A binder for this site on a bacterial YCII-related domain-containing protein had to meet charged and nonpolar groups side by side, along a helix and the neighboring strands and loop. Covering nonpolar surface is generally favorable, but covering a charge strips away its water, a cost that well-placed polar partners must repay. A series of nanobody (VHH) variants was compared against this mixed surface. All structures and binding effects were computational predictions, and none was measured by experiment.

Target sequence: MSICIDFFYFMKNDPDKIREVVPAHIAYWKNNNFEKYIGGPFADRSGGLISFEAMGLADATAIIEKDPFIVHGLIAEKWIKEWMPEK

Starting nanobody sequence: QVQLVESGGGMVQPGGSLRLSCAASGFTFKDYFFSWVRRAPGKGPEWVSVISSILSITSYADSVEGRFTISRDNAKNTLYLQMNSLKPEDTALYYCARLHVDFNRAEIDYWGQGTQVTVSS

Predicted structure:
Amino acid sequence: MSICIDFFYFMKNDPDKIREVVPAHIAYWKNNNFEKYIGGPFADRSGGLISFEAMGLADATAIIEKDPFIVHGLIAEKWIKEWMPEK
Amino acid sequence: QVQLVESGGGMVQPGGSLRLSCAASGFTFKDYFFSWVRRAPGKGPEWVSVISSILSITSYADSVEGRFTISRDNAKNTLYLQMNSLKPEDTALYYCARLHVDFNRAEIDYWGQGTQVTVSS
């Protein structure tokens, strides 16, 4: 049984390194075809939101921890929550 | 005029290796990000790997992680893809692609013509 996950994050103030990692971040989420993936940055570019389905919170956390933004230490704050959208 | 010319493709048995090259001209190579993209028969394009400009930060699709290595030689204006432990599912036309990167977007602005990689027994 899959669950809907929201990964909400804010970036550190390191714009040059962020730019270097952006293609890796995009490729990670785009190439892995995560179920019901939708994501993008906030309009003010301070962070972003990524939603996807996973097999549980532990599975979702493992997926998120491989994000190049996290691997390269570029995220200042993040939240990972199961989300129950209204139908 | 921007040119990207791939070479090094061919036929190889499963478990074998190939090294692809992409010779670039018409722009300042060291300032750009690059990716390798492949298109298997009857399928859409798949990003295989990316490399950034200044820090040479790399990323790989899960299907090739640990087997493929992207690299660049800024002195020779050349991008490489070392492909080890090749599998039949790696059979595809492999393209070199130049990226235009904004802080929240990365888009391919130029493609090469591609080089064919065929992995079969």

Residues were numbered sequentially along each chain, without an antibody numbering scheme. In the starting model, binder CDR2 residues 52 to 55 hydrogen bonded to target E20, while binder F33, V50, L99, V101 and A106 surrounded target P23. In CDR3, F103 and N104 reached target R45 and P41, respectively. Each round began from the parent sequence, the best design up to that point, and was judged against it.

## Round 1: S52H and I54N

Replacing two CDR2 residues, S52H and I54N, gave a predicted loss, and the parent sequence stayed. Binder S52 and the backbone of I54 had both hydrogen bonded to target E20. The variant could not be placed reliably on the target, so its contacts were unknown. Histidine may have been too large for the serine's place, but the two replacements were not separated.

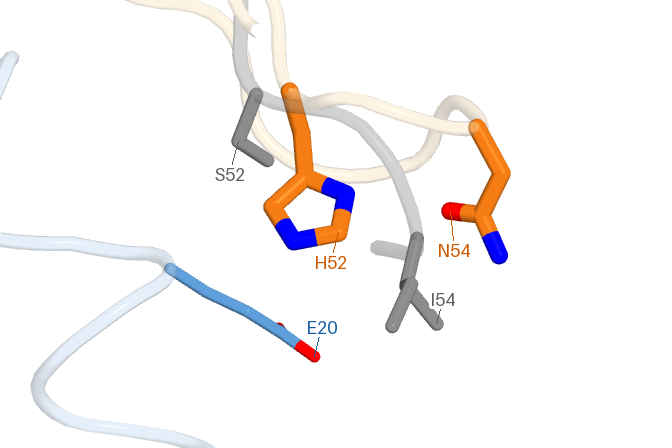
S52H and I54N beside target E20, with old side chains in gray, new ones in orange and target residues in blue. Here and below, any dashes link polar atoms that lie close in one sampled model; the text follows the consensus of the predictions, so the two can differ.

## Round 2: R105E

The CDR3 charge reversal R105E left predicted binding about the same and was not kept. Arginine and glutamate alike only grazed target V22 and I26, which suggested that charge mattered little at this peripheral position.

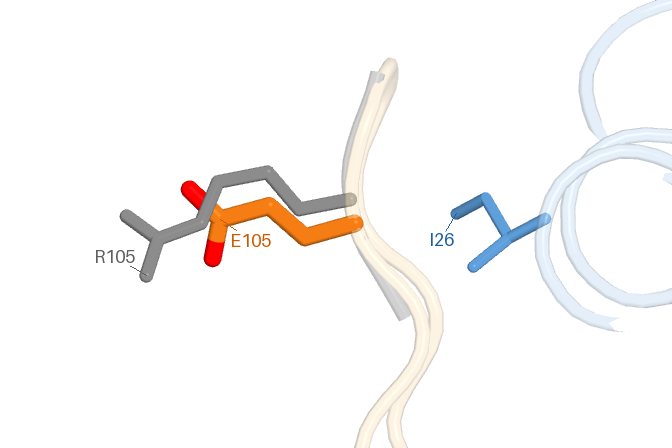
R105E beside target I26.

## Round 3: I54L and F103L

Together, I54L in CDR2 and F103L in CDR3 were predicted to be neutral, and neither was carried forward. Binder L54 preserved the backbone hydrogen bond to target E20 and added packing against it. Binder F103 had rested on target R45, whereas the smaller leucine hardly reached R45 or V22. The effects may have been small or may have canceled.

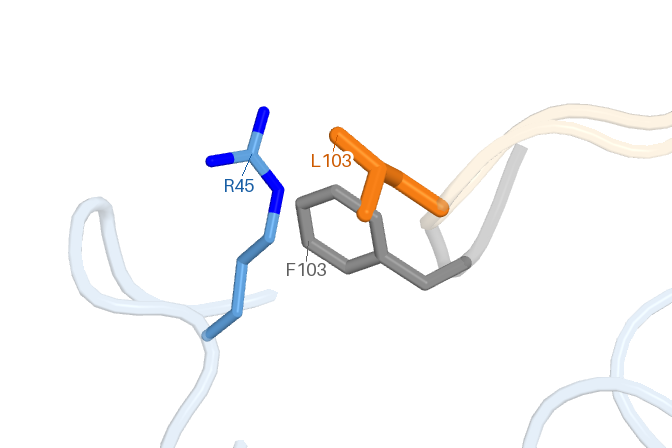
F103L beside target R45.

## Round 4: S59F

S59F in CDR2 produced a predicted gain and entered the parent sequence. Serine had contacted only target A24, while phenylalanine spread across A24, A27, Y28 and P68. Binder V50 lost its packing on target A24, but the ring's wider cover of nonpolar surface probably outweighed this. As the only replacement, S59F could be credited with the gain.

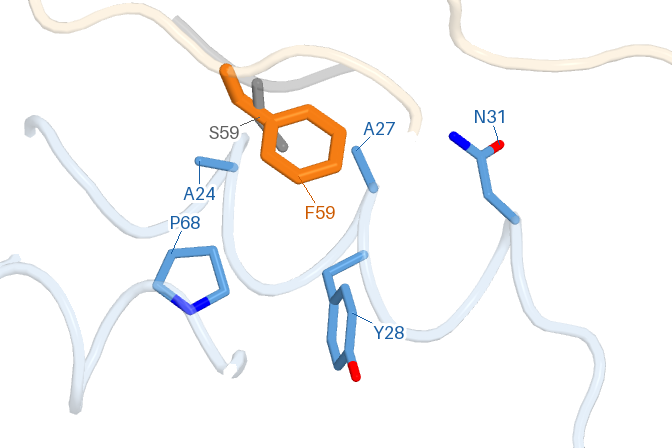
S59F with target A24, A27, Y28, N31 and P68.

## Round 5: L99Y and V101W

The CDR3 replacements L99Y and V101W caused a large predicted loss and were discarded. Both original side chains had lain against target P23, and the variant had no dependable binding geometry. Two rigid aromatic groups plausibly overfilled the space around the proline, although either alone might have been responsible.

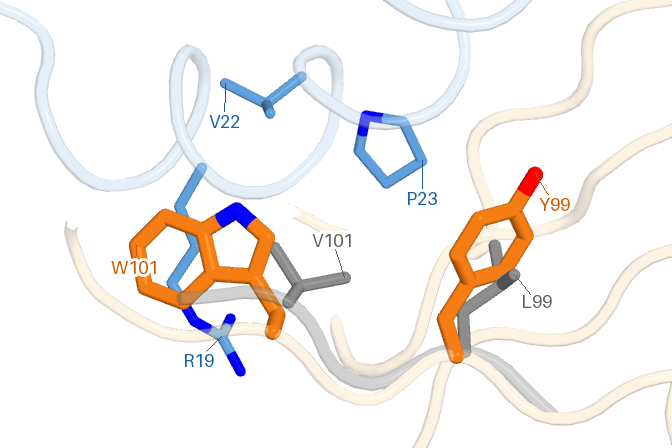
L99Y and V101W with target R19, V22 and P23.

## Round 6: S52R and S53Y

With S52R and S53Y in CDR2 came a predicted loss, so the parent sequence stood. Binder R52 formed a salt bridge with target E20, while Y53 merely brushed target R19. The serine hydrogen bonds to E20 disappeared, as did those from the backbone of binder I54 and L55, and binder F59 left target P68. A salt bridge apparently could not substitute for a closely fitted hydrogen bond network.

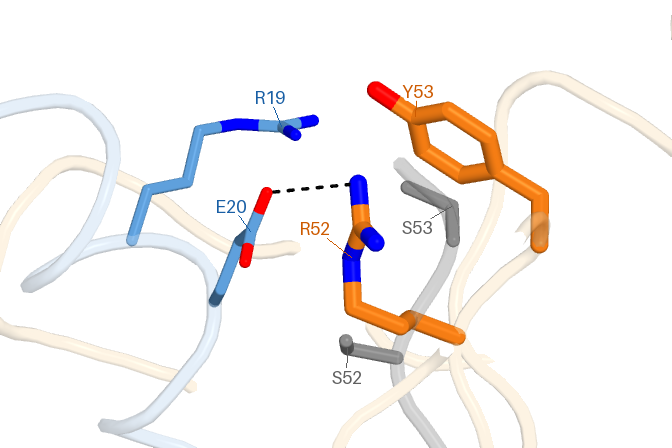
S52R and S53Y with target R19 and E20.

## Round 7: S52L and N104I

Pairing S52L in CDR2 with N104I in CDR3 led to a large predicted loss, and both were dropped. Binder S52 had hydrogen bonded to target E20 and binder N104 had touched target P41, but no reliable complex emerged for the variant. Leucine's lack of a hydroxyl offered one explanation, leaving the effect of N104I unresolved.

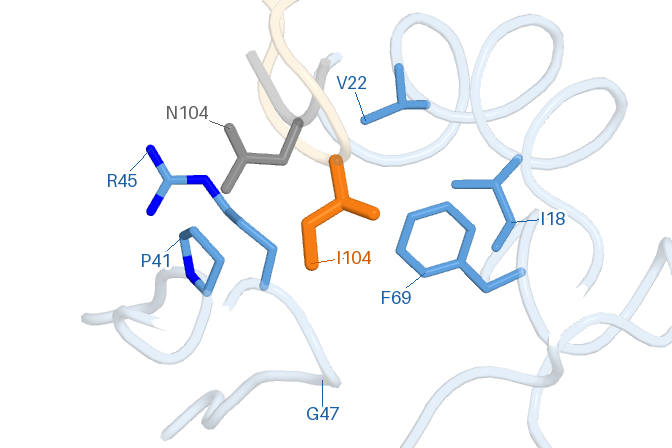
N104I with target I18, V22, P41, R45, G47 and F69.

## Round 8: V101I

V101I in CDR3 made little predicted difference, and the parent sequence kept valine. Isoleucine maintained the contact with target P23 and extended to R19. An added contact was therefore no guarantee of stronger predicted binding.

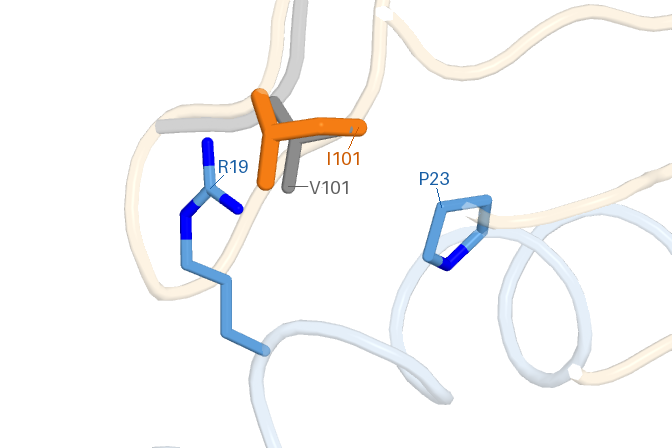
V101I with target R19 and P23.

## Round 9: S53H and F59M

The CDR2 pair S53H and F59M brought a predicted loss and was set aside. Histidine kept a hydrogen bond to target E20 and added one to R19. Methionine still covered target A24 and A27 but gave up Y28 and P68. Losing the broad aromatic face was the likelier cause, although a cost from histidine could not be excluded.

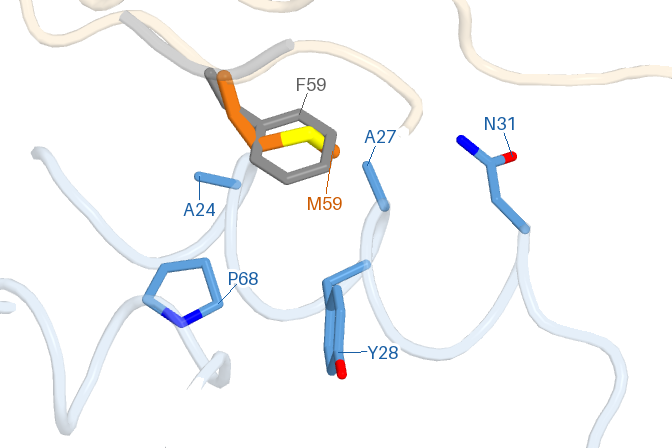
F59M with target A24, A27, Y28, N31 and P68.

## Round 10: V50W and F59V

Combining V50W and F59V in CDR2 resulted in a large predicted loss, leaving the parent sequence intact. Binder V50 had lightly touched target P23, A24 and A27, while F59 had spanned A24, A27, Y28 and P68. The variant's placement was too uncertain to assign contacts. Tryptophan may have crowded the helix, and valine was probably too short to stand in for the ring.

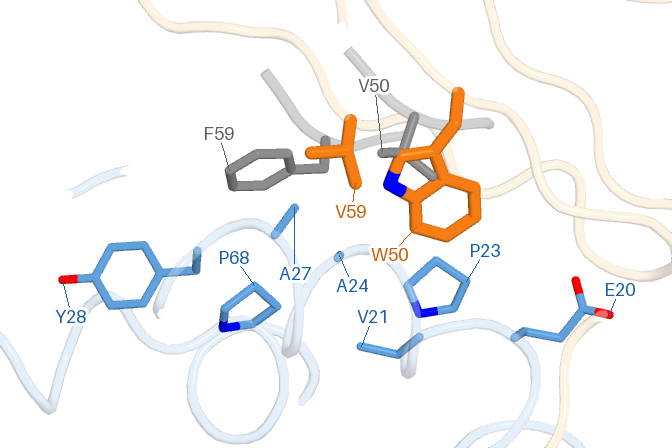
V50W and F59V with target residues including P23, A24, A27, Y28 and P68.

## Round 11: I54K and N104L

I54K in CDR2 and N104L in CDR3 yielded a predicted gain, and both joined the parent sequence. Lysine retained the backbone hydrogen bond to target E20. Where asparagine had met only target P41, leucine contacted M11, P41, R45, G47 and F69. Binder S53 also gained a backbone hydrogen bond to E20, and binder V101 and R105 reached target V22 and P41, respectively. The contacts suggested that leucine suited this largely nonpolar pocket better than a polar amide, but its contribution was not isolated.

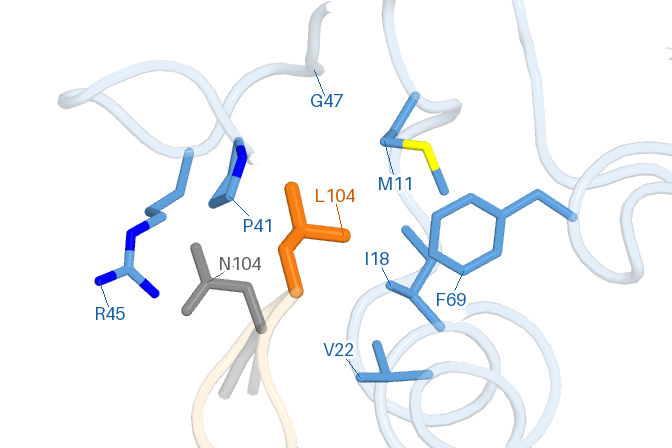
N104L with target M11, I18, V22, P41, R45, G47 and F69.

## Round 12: K54Y and A106I

Introducing K54Y in CDR2 and A106I in CDR3 gave a predicted loss, and neither was retained. Tyrosine kept the backbone bond to target E20, and isoleucine added target I26 to alanine's contact with P23. However, binder F59 lost target P68, binder L104 lost target M11, and framework W47 shifted its packing from target K30 to N31. The extra bulk may have nudged the binder out of position.

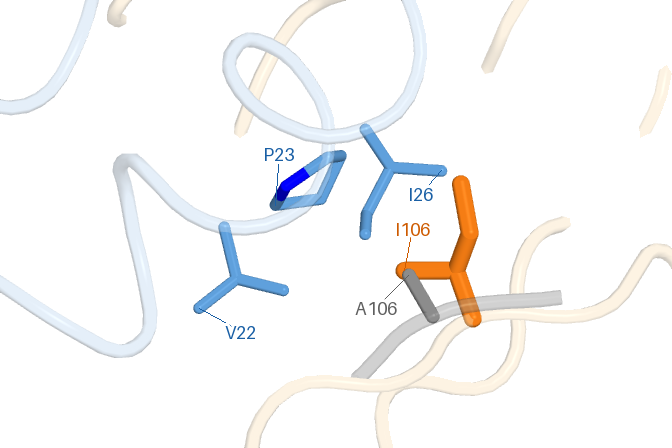
A106I with target V22, P23 and I26.

## Round 13: S53T and V101I

S53T in CDR2 with V101I in CDR3 delivered a predicted gain and formed the new parent sequence. Threonine preserved the hydrogen bonds to target E20, and isoleucine the packing on target V22 and P23. Elsewhere, binder F103 gained target P41 and A106 gained target I26, while binder I57 lost target V21 and L104 lost target R45. These exchanges did not clearly explain the result. V101I had been neutral in round 8, so threonine, the pairing or the altered parent sequence may have mattered.

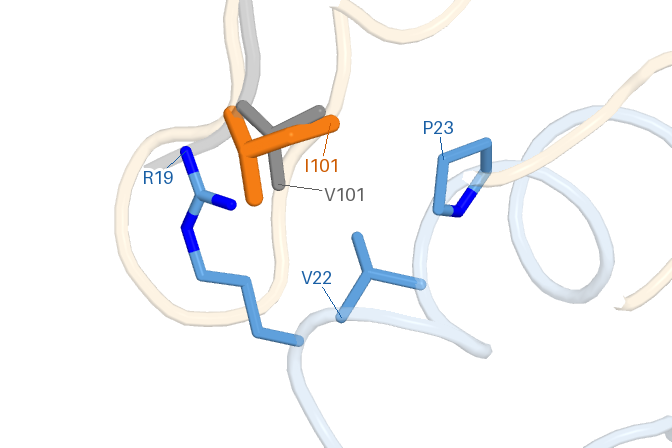
V101I with target R19, V22 and P23.

## Round 14: F103G

Predicted binding was essentially unchanged by F103G in CDR3, which was not adopted. Phenylalanine had lain against target P41 and R45, whereas glycine made only glancing contact with V22 and R45. Binder D102 formed a salt bridge with R45, and binder L104 exchanged target F69 for R45. These neighbors may have compensated for the missing ring.

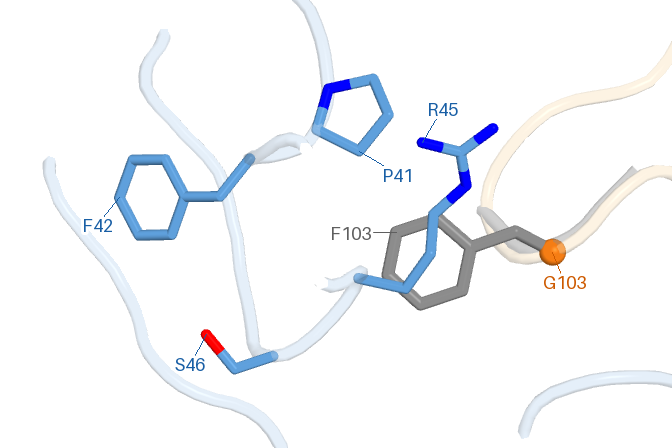
F103G with target P41, F42, R45 and S46.

## Round 15: K54V and L104K

K54V in CDR2 and L104K in CDR3 incurred a large predicted loss and were rejected. Valine preserved the backbone bond to target E20, but lysine at 104 kept only target P41, losing M11, G47 and F69. Binder I101, R105 and A106 lost packing too. Because burying an unpaired charge is costly, lysine was probably ill suited to this pocket, although K54V may have contributed.

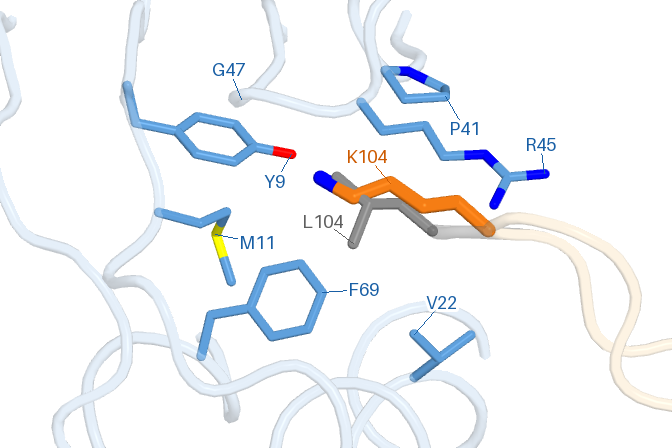
L104K with target residues including M11, P41, G47 and F69.

## Round 16: T53R and L55R

Placing two arginines in CDR2, T53R and L55R, produced a predicted loss, and the parent sequence remained. Binder R53 traded threonine's hydrogen bonds for a salt bridge with target E20 but approached the like charge of target R19. Binder L55 had contacted target K17 and E20, whereas R55 found no lasting partner. Binder S52 and K54 also lost their hydrogen bonds to E20. As in round 6, an opposite charge seemed a poor exchange for the network.

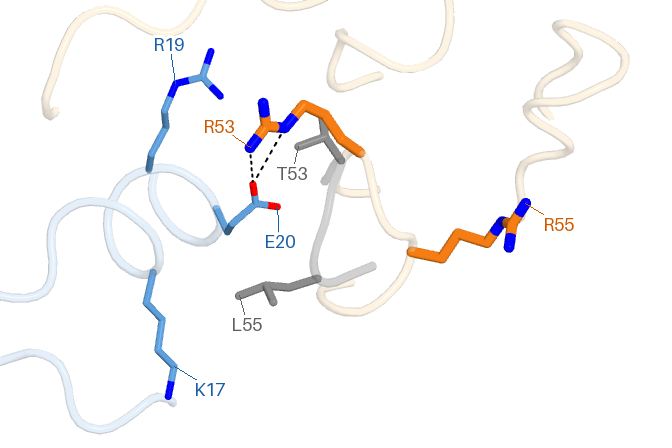
T53R and L55R with target K17, R19 and E20.

## Round 17: V50I

The CDR2 replacement V50I registered a predicted loss and was not kept. Both side chains touched target P23, but binder I101 moved from target V22 to R19, and binder W47 and A106 lost target K30 and I26, respectively. Even one extra methylene group appeared to disturb the fit along the helix.

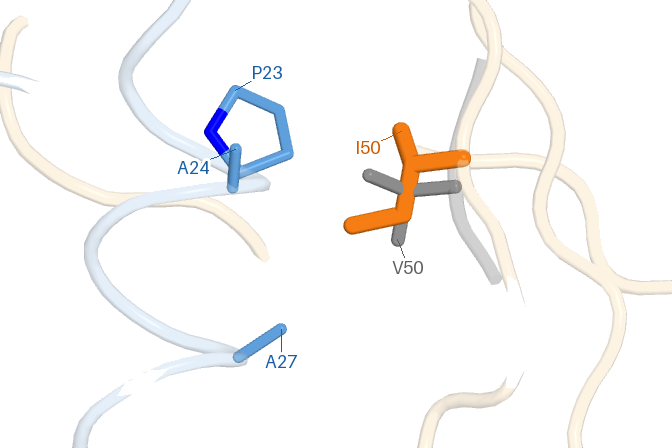
V50I with target P23, A24 and A27.

## Round 18: F33D and T53S

F33D in CDR1 and T53S in CDR2 gave a predicted gain and were carried forward. Phenylalanine had lain against target R19, E20 and P23. Aspartate kept the P23 contact and formed a salt bridge with R19, although it sat near the like charge of E20. Serine retained a side-chain hydrogen bond to E20 but not the backbone one. Binder I57 and I101 gained target V21 and R19, while binder L55 and A106 lost target K17 and P23. The salt bridge was a plausible source of the gain, but F33D was not tested alone.

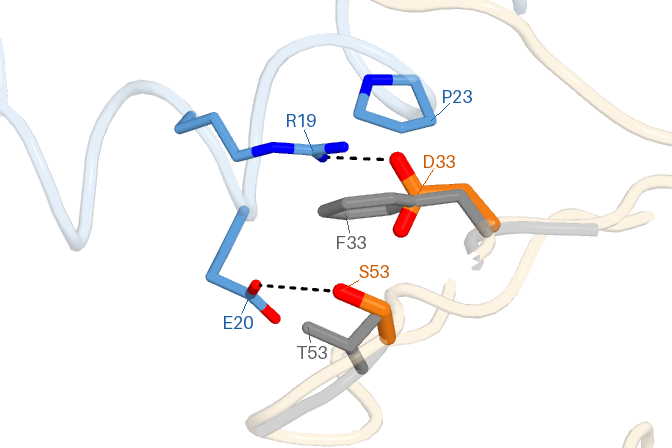
F33D and T53S with target R19, E20 and P23.

## What the predictions favored

The round 18 variant was the best overall, with a large predicted gain over the start and a confidently modeled interface. It carried F33D, I54K, S59F, V101I and N104L, with position 53 back at serine.

Final nanobody sequence: QVQLVESGGGMVQPGGSLRLSCAASGFTFKDYDFSWVRRAPGKGPEWVSVISSKLSITFYADSVEGRFTISRDNAKNTLYLQMNSLKPEDTALYYCARLHIDFLRAEIDYWGQGTQVTVSS

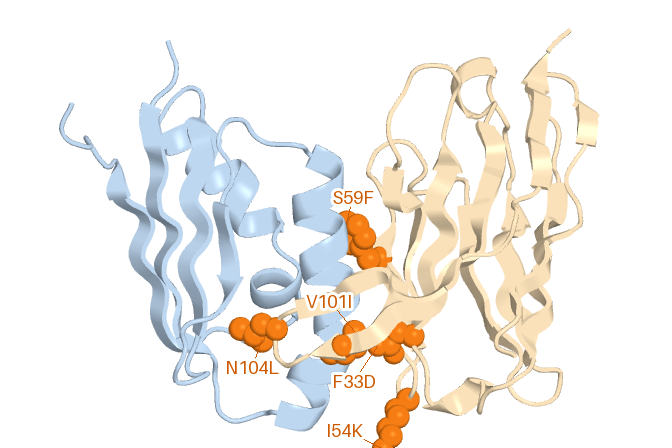
The whole final complex, with the target in pale blue, the binder in pale orange and side chains that differ from the start as orange spheres.

Around target E20, the predictions favored small hydroxyl side chains, with serine at binder position 52 and serine or threonine at 53, supported by backbone hydrogen bonds from 54 and 55. Several different side chains at 54 preserved that backbone bond. Aspartate at binder position 33 offered a partner for target R19.

On the nonpolar surfaces, the predictions favored an aromatic ring at binder position 59, across target A24, A27, Y28 and P68, and leucine at 104, against target P41, G47 and F69. Between them, modest aliphatic side chains suited target P23: valine at binder position 50, leucine at 99 and valine or isoleucine at 101. Binder positions 103 and 105 tolerated the replacements tried.

The features to avoid, inferred mostly from paired replacements, were bulky residues at binder positions 52 and 53, arginines that disrupted the network around target E20, added bulk at 50 or 106, aromatics at 99 and 101, removal of the ring at 59 and a positive charge at 104.